The surface covered by the binder was a mostly helical face, with adjoining loops, of a STAS domain-containing protein from an unclassified Helicobacter. The binder was a miniprotein of 86 residues. All structures and binding outcomes here are predictions, with no experimental measurement behind them.

Target sequence: MEISTRLIENKAEILIIGVMNDYTEYLDMKNIIKSKIASDLGLVFYFVNSNSISSYILGYILKLKDIDKRNIDIIVSNAKLYNFLHSIDFDNFFDIKIKEYE

Starting binder: MSEEEKEKEYERLRKKRGKILRKFGYGFAKLPDNKEALEEANKYMEELLKIVKEEKRKVSKEHKERIDGIEKYLEEMKKKLEELEQ

Modelled complex:
Amino acid sequence: MEISTRLIENKAEILIIGVMNDYTEYLDMKNIIKSKIASDLGLVFYFVNSNSISSYILGYILKLKDIDKRNIDIIVSNAKLYNFLHSIDFDNFFDIKIKEYE
Amino acid sequence: MSEEEKEKEYERLRKKRGKILRKFGYGFAKLPDNKEALEEANKYMEELLKIVKEEKRKVSKEHKERIDGIEKYLEEMKKKLEELEQ
Repeated sequence: MEISTRLIENKAEILIIGVMNDYTEYLDMKNIIKSKIASDLGLVFYFVNSNSISSYILGYILKLKDIDKRNIDIIVSNAKLYNFLHSIDFDNFFDIKIKEYE
Repeated sequence: MSEEEKEKEYERLRKKRGKILRKFGYGFAKLPDNKEALEEANKYMEELLKIVKEEKRKVSKEHKERIDGIEKYLEEMKKKLEELEQ
């Protein structure tokens, strides 16, 4: 699992490459967002090379949207992850786009 | 049930599952700091598994592969919760 961030216009893009299934990986992501990204920036979560997202990460993204009132977009690199998110109703909470990663 | 009624029932159960998943996610957001959140997460996990069981019984076979995939995902998350209890 690899996490990187970059500023795109007025949003921070969080690029997540690989499988994030472990609690430790969730804590690493949470710490990066809390310590390195301004709290007033919108967030773009870009999931690459993953067929699923852990409940820790899904729950944290929901908390960011509904409790912290952050502007959140989600990009996934493949249709399998998109279909998973659709099946658990996540596309009713977020605008989710598919974008192949080069 | 007709195919139309089966599809309406799937939509109802899918939306119900989504609402409970939202509550489950809030529980996970608390876990580093709160033992009570673990109990809350286990409660919602049981509710989610009940919904999936109902989905498997009531919906057309067109949705069964997706529902089976969701069930596998939920069982994996349940194992993670059990690891945290130890």

## Variant 1: L21Y/R22N

The starting design, the first lead, could not be placed reliably on the target, so Leu21 and Arg22 in its first helix had no assignable partners. L21Y/R22N was a predicted loss for binding. This variant could not be placed either, leaving no contacts to explain the result.

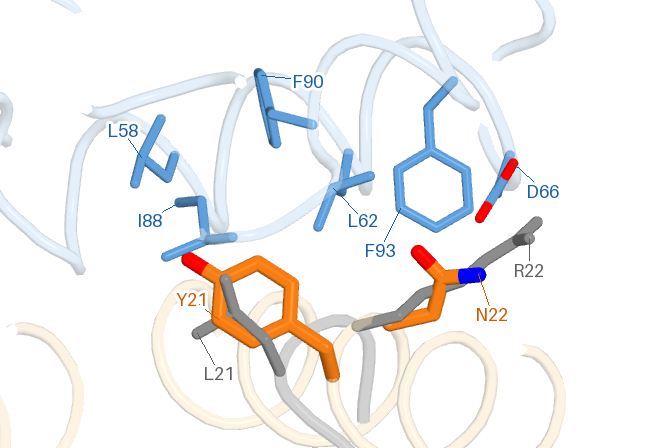
L21Y/R22N near target Leu58, Leu62, Ile88 and Phe90, with old side chains gray, new ones orange and target residues blue. Dashes in these pictures mark polar contacts in a single prediction; only those that persist from model to model count as bonds in the text.

## Variant 2: F28Y/I70T

These replacements made two hydrophobic binder positions more polar, Phe28 in helix 1 and Ile70 in helix 3, neither with known partners. Owing to the pair, the modelled complex weakened. Its geometry remained uncertain, and so did the cause.

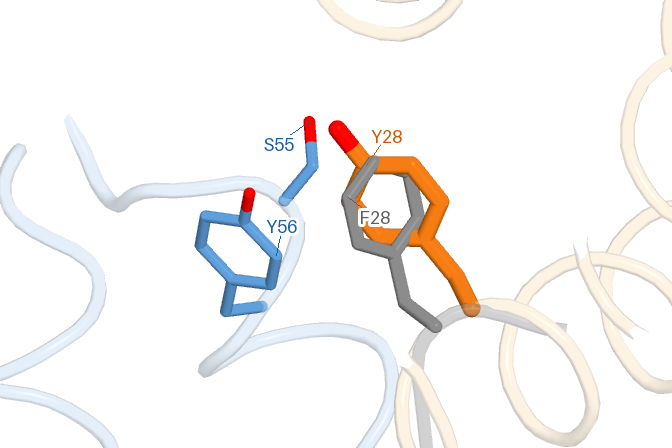
F28Y with target Ser55 and Tyr56.

## Variant 3: M77T

Binder Met77, in helix 3, also lacked defined contacts. Incorporating M77T reduced predicted affinity, again without a trustworthy binding mode. Threonine is shorter and less suited to helices, though neither could be established as the reason.

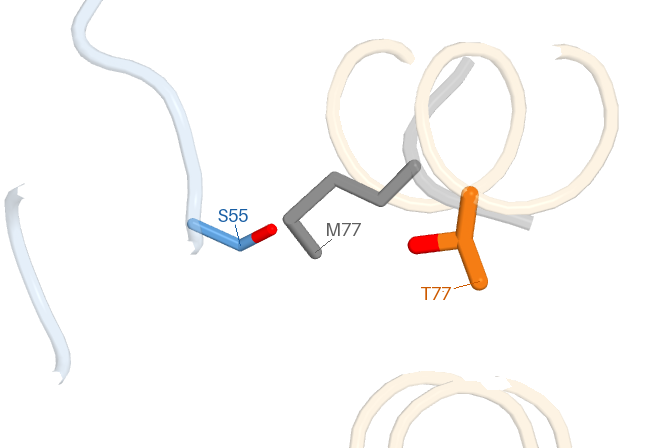
M77T with target Ser55.

## Variant 4: R14F/R17F

Two helix 1 arginines, their partners still unknown, became phenylalanines. R14F/R17F impaired computed binding. The added aromatic surface produced no dependable docking, and the starting design remained the current lead.

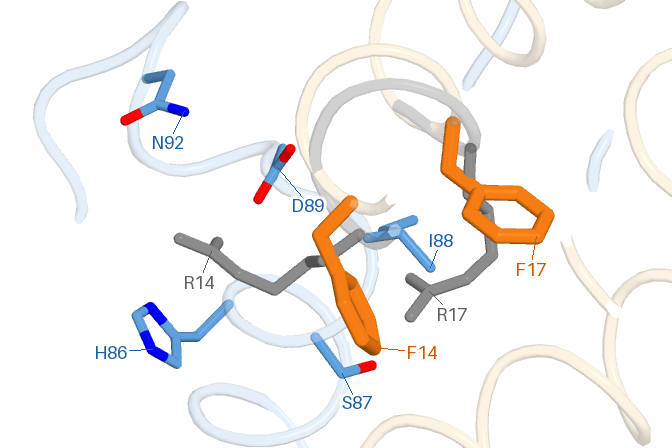
R14F/R17F with target His86, Ser87, Ile88, Asp89 and Asn92.

## Variant 5: G25A/I70V

Binder Gly25 in helix 1 and Ile70 in helix 3 had no interactions that could yet be trusted. G25A/I70V was a predicted gain for binding and became the current lead.

The binder now took a defined position, with Ala25 against target Leu58 and Val70 grazing target Ser87 and Ile88. Alanine may have steadied the helix while supplying a small hydrophobic contact, but the two replacements were never separated.

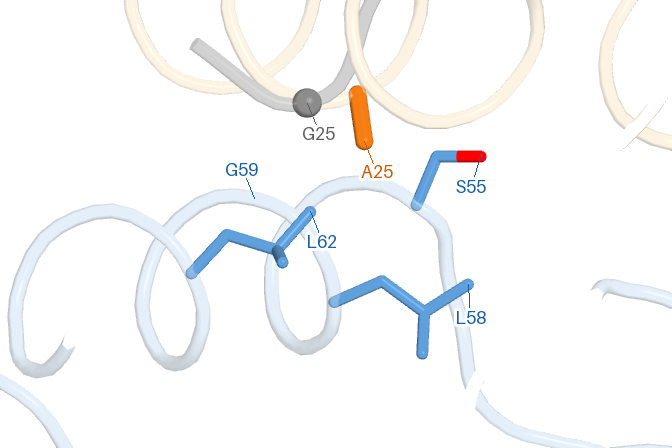
G25A with target Ser55, Leu58, Gly59 and Leu62.

## Variant 6: R14Y

In the current lead, Arg14 lay against target His86 and Ser87, hydrogen-bonded to the His86 backbone and formed a salt bridge with target Asp89. With R14Y, the modelled complex weakened and lost its well-defined arrangement. Tyrosine cannot supply the positive charge, which probably helped locate this end of helix 1.

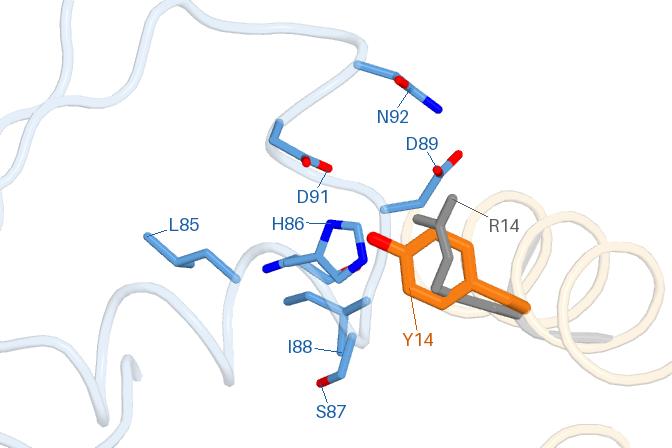
R14Y, laid onto the earlier design's pose, with target His86, Ser87, Asp89 and their neighbours.

## Variant 7: L21F

Binder Leu21 rested against target Ile88. Incorporating L21F boosted predicted affinity greatly, and the replacement was carried forward.

Phe21 reached both Leu58 and Ile88 of the target, while binder Tyr73 gained a contact with target Ile53. The larger ring presumably spanned a hydrophobic patch that leucine had only partly covered.

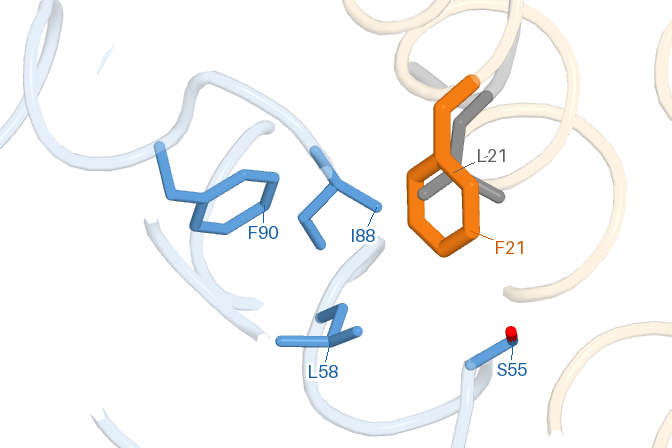
L21F with target Ser55, Leu58, Ile88 and Phe90.

## Variant 8: K15G/L84A

Binder Lys15 in helix 1 formed a salt bridge with target Asp89, and Leu84 in helix 3 just brushed target Tyr56. Shortening both severely impaired computed binding.

Gly15 scarcely reached Asp89 and Ala84 made no persistent contact, although binder Phe21 picked up target Phe90. Losing the charge pair and putting glycine in a helix were plausible costs, but L84A may have contributed too.

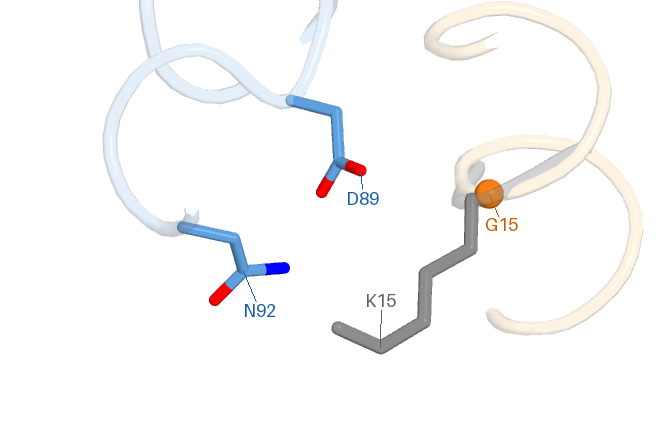
K15G with target Asp89 and Asn92.

## Variant 9: A29S

Binder Ala29, in helix 1, sat against target Gly59 and hydrogen-bonded through its backbone to target Tyr26. A29S was a predicted loss for binding.

Serine kept both interactions and added target Tyr56, and binder Phe21 reached target Phe90. However, the binder's own Tyr26 gave up target Leu62 and Asp66, including its hydrogen bond, and gained Ile67. That rearrangement seemed to outweigh the local additions.

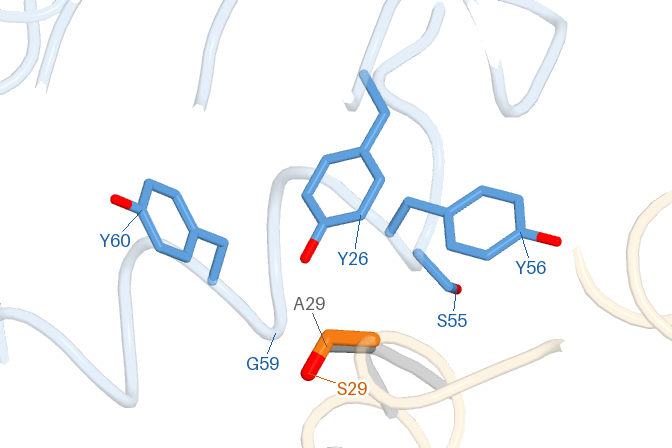
A29S with target Tyr26, Ser55, Tyr56, Gly59 and Tyr60.

## Variant 10: F21D

This replacement put aspartate where binder Phe21 bridged target Leu58 and Ile88. Owing to F21D, the modelled complex weakened drastically and no longer had a credible orientation. A short, charged side chain would leave the hydrophobic patch unfilled and be costly to bury there.

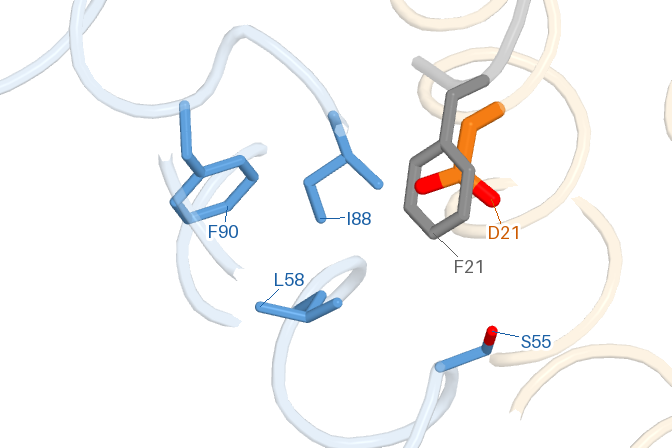
F21D with target Ser55, Leu58, Ile88 and Phe90.

## Variant 11: A29E/G69Q

Binder Ala29 still met target Gly59 and Tyr26, while Gly69 in helix 3 had no lasting partner. Incorporating A29E/G69Q raised predicted affinity, making this the current lead.

Glu29 lay along target Tyr26, Gly59 and Tyr60, hydrogen-bonded to that Tyr26 and formed a salt bridge with target Lys30. Gln69 hydrogen-bonded to the backbone of target Lys80 and leaned on target Phe84. Binder Phe21 also gained target Phe90. Both longer side chains apparently reached previously unused polar partners, so neither could take sole credit.

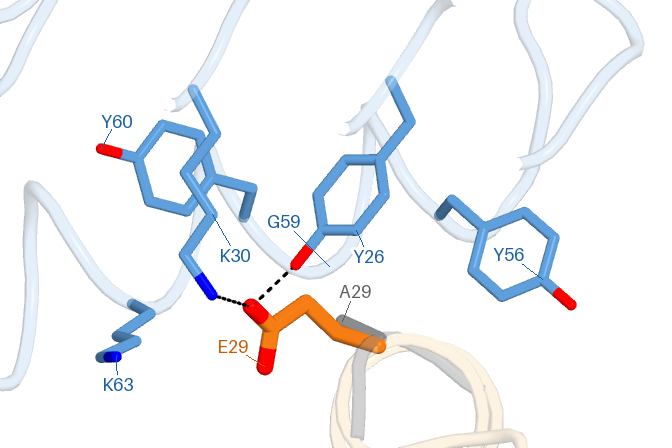
A29E with target Tyr26, Lys30, Gly59, Tyr60 and their neighbours.

## Variant 12: Y26V/L84M

Binder Tyr26, in helix 1, covered target Leu62, Lys63 and Asp66 and hydrogen-bonded to Asp66, whereas binder Leu84 only skimmed target Tyr56. Y26V/L84M sharply impaired computed binding.

Val26 retained just Leu62, Met84 stayed marginal, and binder Met77 lost target Ser55. Valine's lack of reach and of a hydroxyl was the likelier cause, although it was not tested alone.

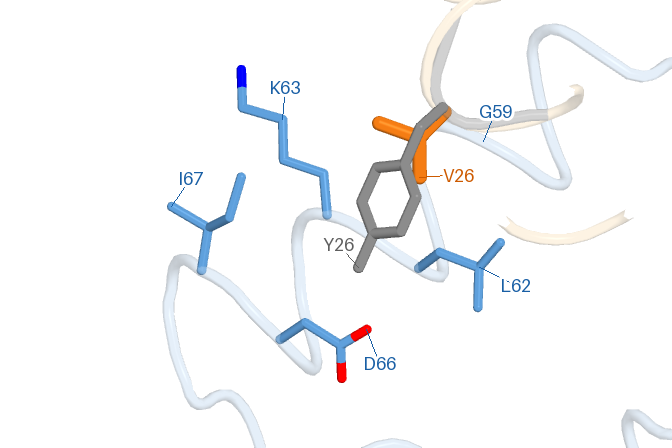
Y26V with target Gly59, Leu62, Lys63, Asp66 and Ile67.

## Variant 13: K64A

Binder Lys64, in helix 3, had no regular contact with the target. K64A was predicted to be essentially binding-neutral and was not retained. Alanine had no partner either, consistent with a position outside the interface.

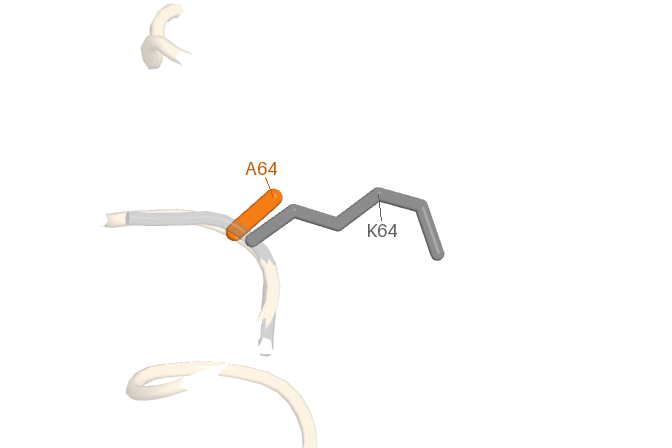
K64A, with no target residue close enough to be drawn.

## Variant 14: F21H/Y73E

Binder Phe21 touched target Leu58, Ile88 and Phe90. Binder Tyr73, in helix 3, lay against target Ile53 and Phe84, hydrogen-bonding to the Ile53 and Ser55 backbones and the Ser55 side chain. With F21H/Y73E, the modelled complex became much weaker.

His21 kept only Ile88, and Glu73 only Phe84. Binder Arg22 gained target Phe90 and a hydrogen bond to the Ile88 backbone, but the salt bridge from binder Lys15 to Asp89 disappeared, as did binder Gln69's contact with Phe84. The smaller, more polar residues probably undermined both aromatic anchors.

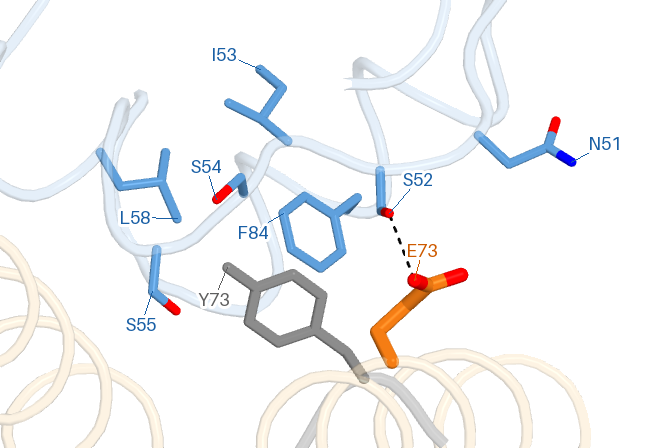
Y73E with target Ile53, Ser55, Phe84 and their neighbours.

## Variant 15: F28L/P32I

Binder Phe28 lay against target Ser55 and Tyr56, and Pro32, in the loop after helix 1, met target Tyr23. Incorporating F28L/P32I reduced predicted affinity considerably.

Leu28 kept the same partners, Ile32 added target Tyr26, and binder Met77 added target Tyr56, while binder Gln69 lost its hydrogen bond to target Lys80. These contacts hardly explained so large a drop. Losing the ring's area or proline's hold on the loop may have mattered.

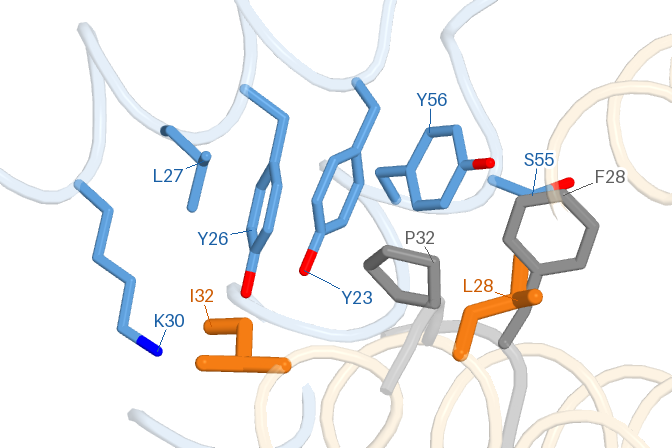
F28L/P32I with target Tyr23, Tyr26, Ser55, Tyr56 and their neighbours.

## Variant 16: F21H/E29R

Here histidine replaced binder Phe21 on the target's Leu58, Ile88 and Phe90 patch, and arginine replaced Glu29, the partner of target Tyr26, Lys30, Gly59 and Tyr60. F21H/E29R impaired computed binding.

His21 again held only Ile88. Arg29 touched target Gly59 and Lys63 but had neither the salt bridge nor the hydrogen bond, and binder Met77 lost target Ser55. A positive charge near target lysines was probably unfavorable, though its cost could not be separated from that of F21H.

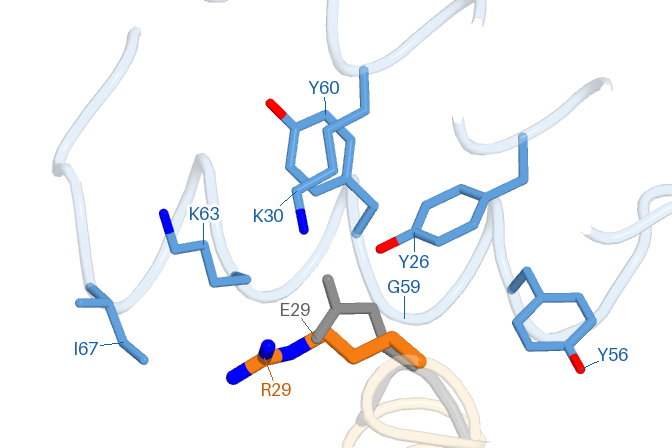
E29R with target Tyr26, Lys30, Gly59, Lys63 and their neighbours.

## What the target wants from a binder

The best design was variant 11, carrying L21F/G25A/A29E/G69Q/I70V. Its predicted binding was far better than that of the start, with a confidently modelled interface.

Final binder: MSEEEKEKEYERLRKKRGKIFRKFAYGFEKLPDNKEALEEANKYMEELLKIVKEEKRKVSKEHKERIDQVEKYLEEMKKKLEELEQ

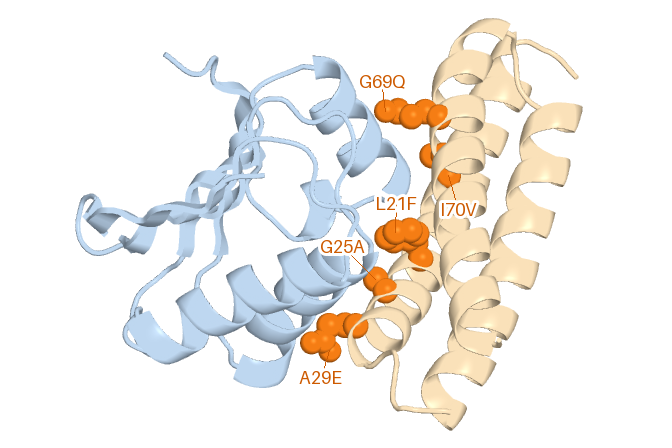
The whole final complex, with the target pale blue, the binder pale orange and side chains that differ from the start as orange spheres.

The predictions favored a large hydrophobic ring at binder position 21, over target Leu58, Ile88 and Phe90, and single replacements supported this most clearly. They also favored positive side chains at binder 14 and 15, facing target Asp89. Mostly on the evidence of paired replacements, they favored tyrosines that combine packing with hydrogen bonding, at binder 26 toward target Asp66 and at binder 73 toward target Ile53 and Ser55.

Binder Ala25 with Val70, and Glu29 with Gln69, were favored as pairs, the glutamate complementing target Lys30. Binder Phe28, Pro32 and Met77 appeared best left alone, while position 64 tolerated alanine. The computed results argued against polar or charged residues at binder 21, serine or a positive charge at 29, shortening the interface tyrosines, and removing the charges that faced target Asp89.